# Editing a minibinder against transcription initiation factor IIF subunit alpha

The target is transcription initiation factor IIF subunit alpha from Rhabditida, possibly a single domain of it.

Target sequence: MTPSASPAQPAINQDGLNEETVRRYLRRKPHTTKELLSKIKSKCGDMEKSEIVQKLAAILKRIEPHQFKQKHGKKEVLFFSLNNNLA

Starting minibinder: PIYIVLELLKVLIEEAENESDEVLVRKATKILFNYVKEFGESELLSLSPEEIERFLKDASSRARRIMKRVIKAARKEYKKYLKKNGLSNQ

All structures and binding effects described here are computed, not measured.

## 1. I31T and S42R

This candidate is predicted to bind about as well as the starting design, which remains the template. In the binder's second helix, Ile31 lies against target Ser50, Val53 and Gln54, while the smaller threonine keeps only Gln54. Binder Leu8 and Leu9 move against Val53, which may compensate. Position 42 makes no lasting contact with either side chain.

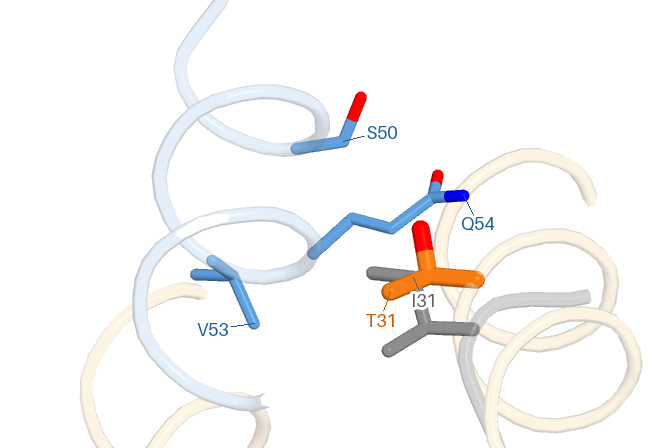
I31T near target Ser50, Val53 and Gln54, with the old side chain gray, the new one orange and target residues blue. In every panel, a dashed line is a polar contact in that particular model; the description keeps to bonds found in a majority of the models.

## 2. P1V and L9W

The predicted effect is strongly negative, and both edits are dropped. Binder position 1 only grazes the target either way. In the first helix, tryptophan turns Leu9's faint contact into packing against target Ser50 and Val53, but binder Leu12 loses Ser50, Ile31 loses Val53 and Tyr35 loses Lys61. The large ring may crowd out its neighbors, though it is not tested alone.

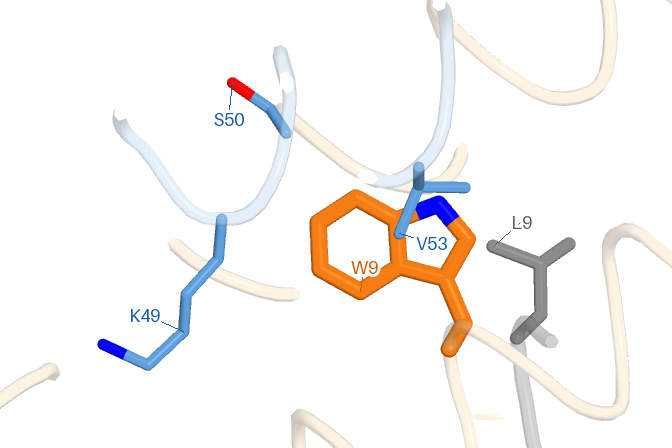
L9W beside target Lys49, Ser50 and Val53.

## 3. L9F and Y35I

Together these edits are expected to reduce affinity sharply, so the template stays. The candidate cannot be placed reliably on the target, leaving no new contacts to read. A bulky ring at binder position 9 is again a suspect, as is losing Tyr35, which rests on target Ala57 and Lys61.

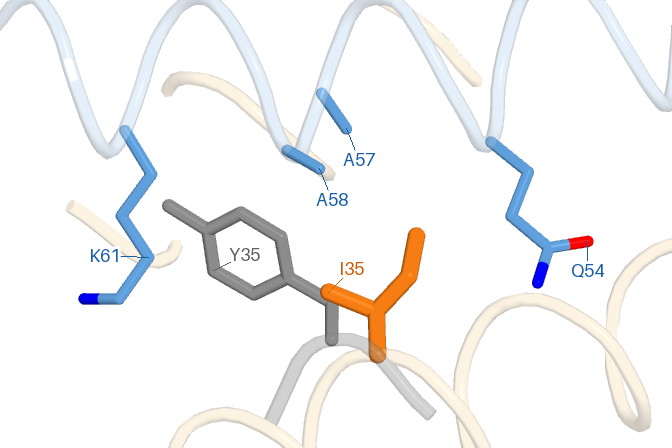
Y35I with target Gln54, Ala57, Ala58 and Lys61.

## 4. V11T and L12Y

This candidate is predicted to bind more tightly and becomes the template. Both edits sit in the binder's first helix. Threonine is shaped much like valine and keeps its contacts with target Lys34 and Leu37, while its hydroxyl adds a hydrogen bond to Thr33. Tyr12 covers target Lys49, Ser50 and Val53 as leucine does, with a broader ring that may suit this partly polar patch. Either edit, or both, could supply the gain.

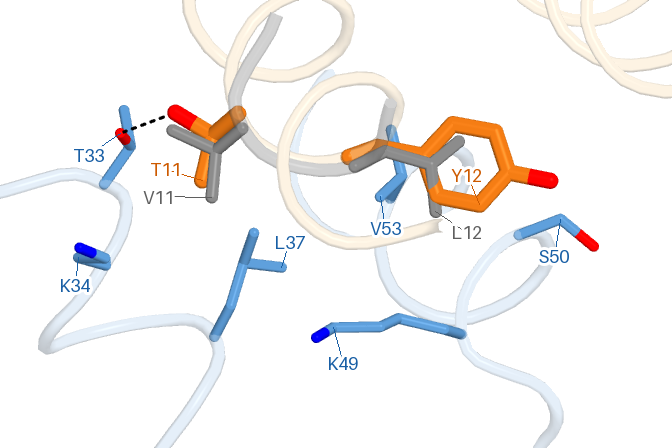
L12Y and V11T among target Thr33, Lys34, Leu37, Lys49, Ser50 and Val53.

## 5. L8T and I31Y

The pair is predicted to diminish binding greatly and is discarded. Binder Leu8 reaches target Thr33, Leu37, Leu56 and Ala57, whereas the shorter, polar threonine loses both leucines. Binder Thr11 also loses its hydrogen bond. Tyr31 gives up target Ser50 and forms a hydrogen bond to the Val53 backbone, apparently too little to make up for the lost packing.

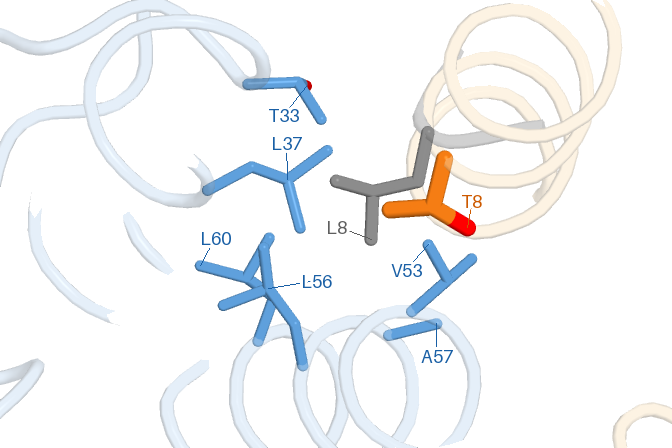
L8T facing target Thr33, Leu37, Val53, Leu56, Ala57 and Leu60.

## 6. E17P

Predicted binding is essentially unchanged, and the template is kept. Binder position 17 lies in a loop, where proline is easier to accommodate than in a helix, and neither residue holds on to the target.

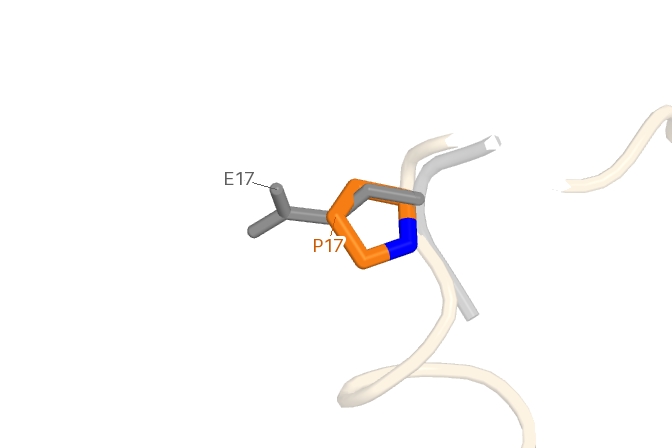
E17P, with no target residue near enough to show.

## 7. E7Q and L8Y

This candidate is predicted to bind far more weakly and is set aside. No dependable bound arrangement emerges. Binder Glu7 ordinarily touches target Thr33 and Leu78, and glutamine is similar in size. The likelier cause is tyrosine, which may be too large and polar for the hydrophobic space that Leu8 fills.

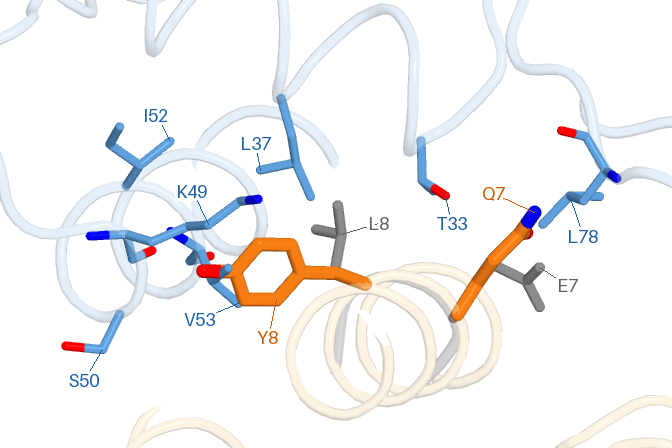
L8Y and E7Q laid onto the template's pose, near target Thr33, Leu37, Val53 and Leu78.

## 8. E7Y

The predicted effect is neutral, so Glu7 stays. Tyrosine keeps the contact with target Leu78 and trades Thr33 for Lys69. The binder evidently does not need a negative charge here, which adds to the suspicion of L8Y in candidate 7.

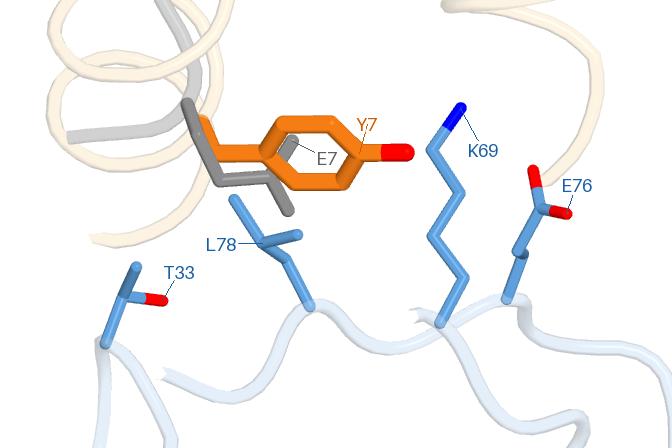
E7Y with target Thr33, Lys69, Glu76 and Leu78.

## 9. Y35K and E38F

These edits are expected to reduce affinity and are not kept. In the binder's second helix, Lys35 abandons tyrosine's contacts with target Ala57 and Lys61 and turns to Gln54, hydrogen bonding to its backbone. Phe38 loses glutamate's faint touch on target Arg62, and binder Val5 leaves Ala57. Uncovering Ala57 and bringing a positive charge near Lys61 are plausible costs.

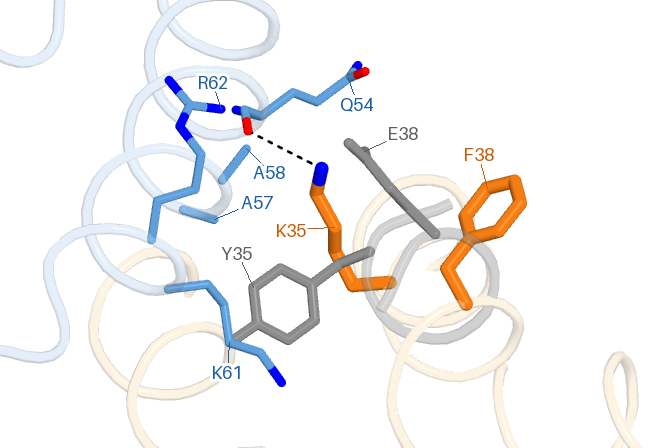
Y35K and E38F near target Gln54, Ala57, Ala58, Lys61 and Arg62.

## 10. E38Q

Expected affinity holds steady, as does the template. Glutamine at binder position 38 brushes target Arg62 just as glutamate does. The charge appears to contribute little, which points toward Y35K as the larger problem in candidate 9.

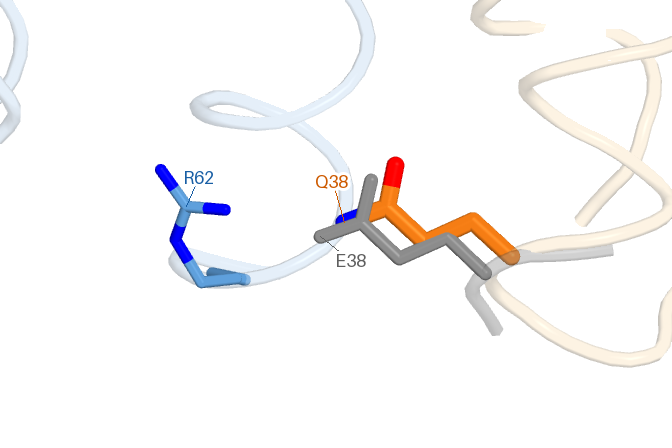
E38Q beside target Arg62.

## 11. K57S

This edit is predicted to leave binding about the same and is not carried forward. Neither lysine nor serine at this spot in the binder's fourth helix stays in contact with the target.

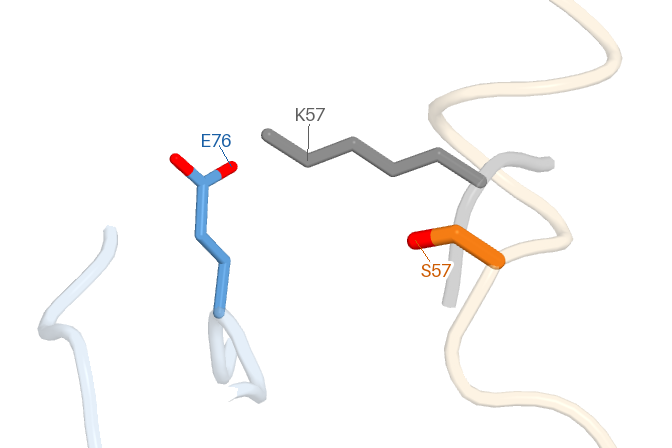
K57S near target Glu76.

## 12. T11N and I31Q

The predicted effect is negative, and the template stands. Binder Asn11 preserves the hydrogen bond to target Thr33 but loses the packing against Lys34 and Leu37. Gln31 keeps target Ser50 and Gln54 but leaves Val53, and binder Glu15 loses its salt bridge to Lys49. The hydrogen bond seems insufficient without the nonpolar contact of these branched side chains.

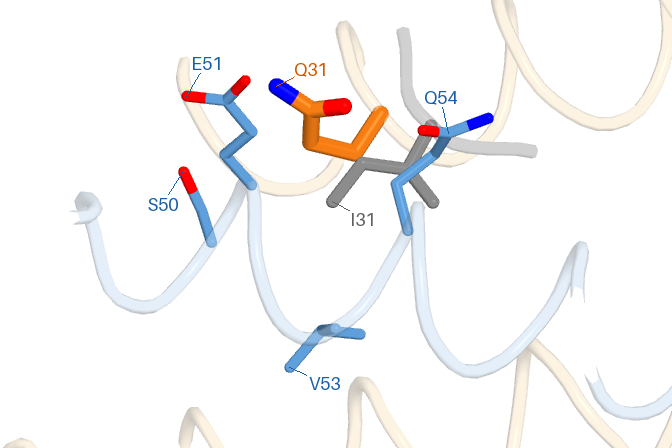
I31Q with target Ser50, Glu51, Val53 and Gln54.

## 13. I4V

Predicted binding hardly moves, so Ile4 is retained. Near the start of the binder's first helix, valine keeps isoleucine's contact with target Leu60 and also meets Phe80. Either branched hydrophobic residue appears to suit this nonpolar patch.

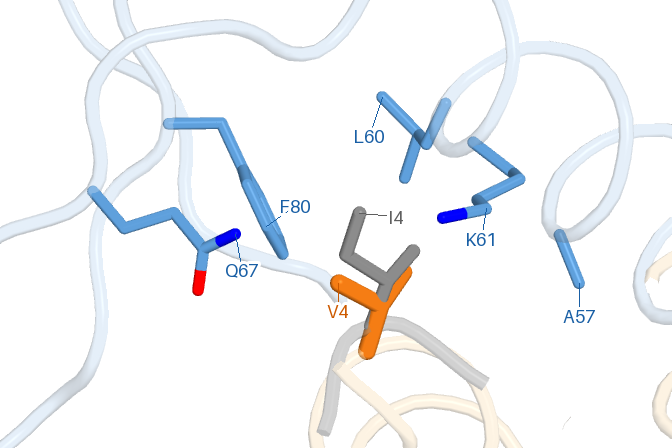
I4V among target Ala57, Leu60, Gln67 and Phe80.

## 14. E7F and L9N

The candidate is expected to match the template's affinity and does not replace it. Binder Phe7 keeps target Leu78 and lets go of Thr33, while Asn9 skims Val53 as leucine does. Elsewhere, binder Lys27 gains a salt bridge to target Glu48. Tolerance of asparagine fits the idea that bulk at position 9 contributes to the losses in candidates 2 and 3.

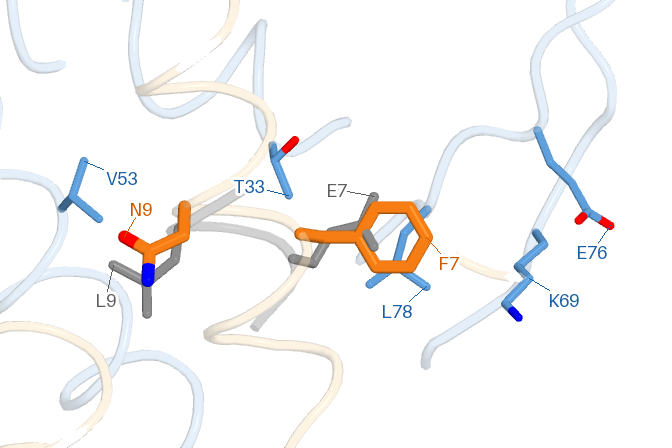
E7F and L9N with target Thr33, Val53, Lys69, Glu76 and Leu78.

## 15. P1R and K27F

No real change in binding is predicted, and neither edit is adopted. Binder Arg1, like proline, only grazes target Lys61. In the second helix, Phe27 loses lysine's marginal contact with target Ser50, so there seems little to lose at either position.

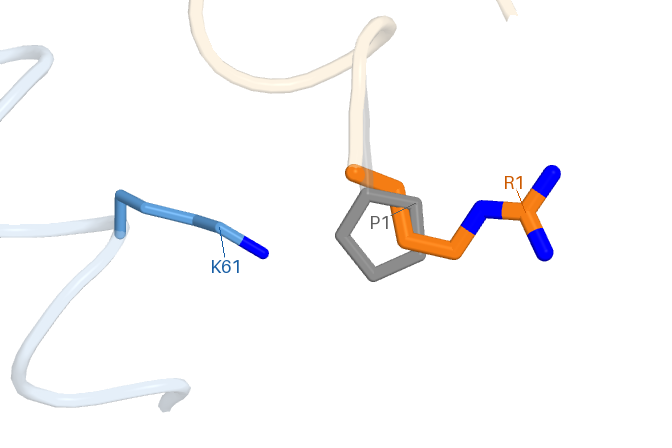
P1R near target Lys61.

## 16. Y12N and I31Y

This combination is predicted to bind much more weakly and is dropped. Binder Asn12 retains target Val53 but leaves Lys49 and Ser50, and Glu15's salt bridge disappears. Tyr31 exchanges target Val53 for Glu51. Both candidates carrying Tyr31 fare poorly, but each also shrinks a well-packed residue in the first helix, so the causes cannot be separated.

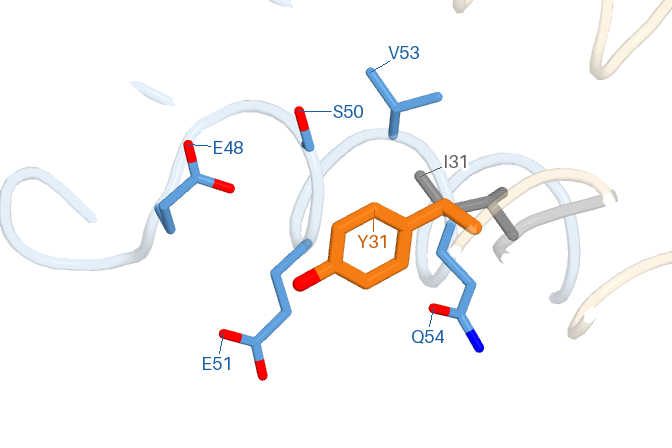
I31Y with target Glu48, Ser50, Glu51, Val53 and Gln54.

## 17. E15D

The predicted effect is negligible, leaving Glu15 in place. Although shorter, aspartate at this position in the binder's first helix still forms the salt bridge with target Lys49, whose flexible side chain can probably reach either acid.

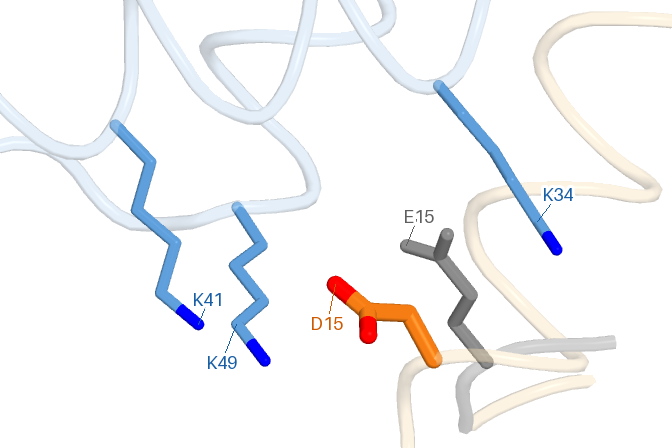
E15D near target Lys34, Lys41 and Lys49.

## 18. E15Y and E41D

Affinity is expected to stay about level, and the template is unchanged. Binder Tyr15 gives up the salt bridge with target Lys49 and leans against Lys34, while Asp41, in a loop, loses glutamate's bridge to Lys61. These charge pairs may be worth little, as is common when water competes, or the new ring contact may offset their loss.

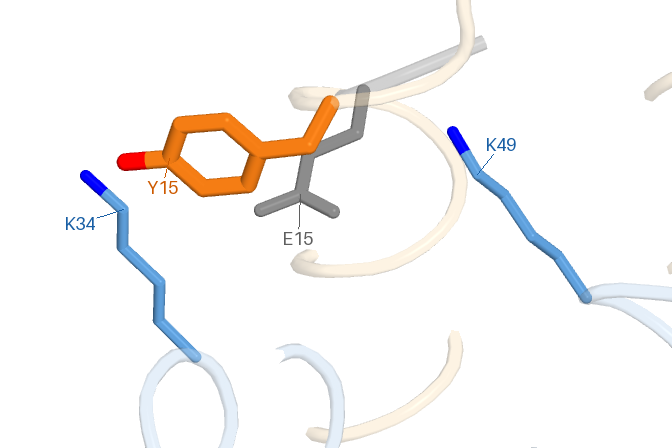
E15Y with target Lys34 and Lys49.

## 19. P1S

This edit is predicted to boost binding, and the candidate becomes the template. Serine at the binder's N-terminus touches target Lys61 as lightly as proline does. Binder Lys27 settles against target Ser50, but it also does so in candidates 6 and 14 without benefit. The contacts do not explain the gain.

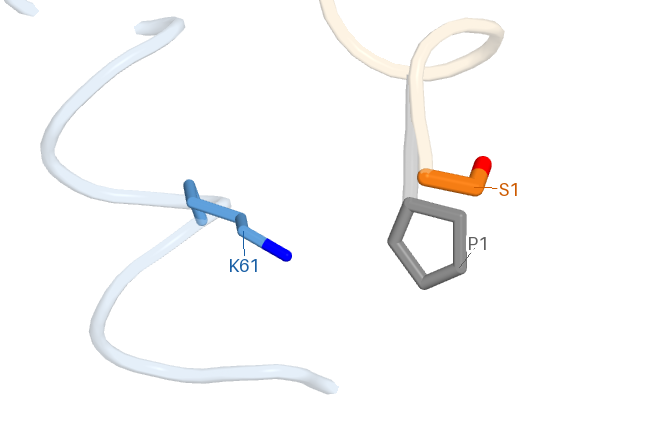
P1S near target Lys61.

## The resulting design

The best design carries P1S, V11T and L12Y. It has a confidently modelled interface and is predicted to bind more tightly than the starting minibinder.

Final sequence: SIYIVLELLKTYIEEAENESDEVLVRKATKILFNYVKEFGESELLSLSPEEIERFLKDASSRARRIMKRVIKAARKEYKKYLKKNGLSNQ

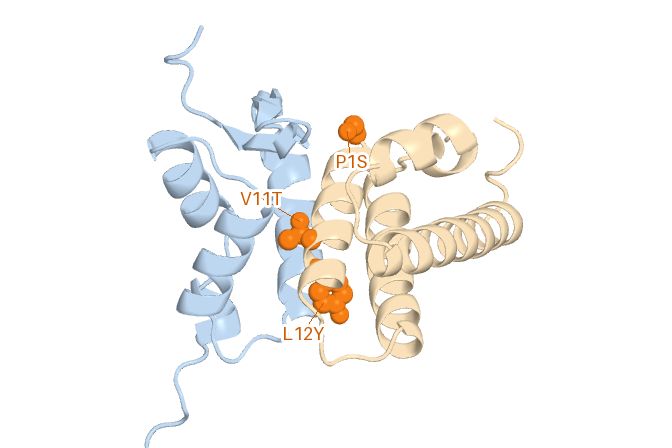
The whole final complex, with the target pale blue, the binder pale orange and the side chains that differ from the start as orange spheres.

## What the predictions favor

This target appears to want close nonpolar packing from the binder's first two helices. The predictions favor leucine at binder position 8, against target Leu37, Leu56 and Ala57, and isoleucine or valine at 4, against Leu60. They favor the pairing of binder Thr11, which combines packing with a hydrogen bond to target Thr33, and Tyr12, which spans Lys49, Ser50 and Val53. Serine is preferred at binder position 1, for unclear reasons.

In the second helix, the predictions support keeping Ile31 over target Val53 and Tyr35 over Ala57 and Lys61, although threonine at 31 is tolerated in the starting design. Binder Val5 and Phe39 also line the modelled interface but are never varied. Positions 7, 15, 38 and 41 accept changes, and their salt bridges, where present, seem secondary.

The edits to avoid, all judged from paired changes, are threonine or tyrosine at binder position 8, large rings at 9, asparagine at 11 or 12, tyrosine or glutamine at 31, and isoleucine or lysine at 35. Across these candidates, a hydrogen bond accompanies a predicted gain only when the surrounding packing is preserved.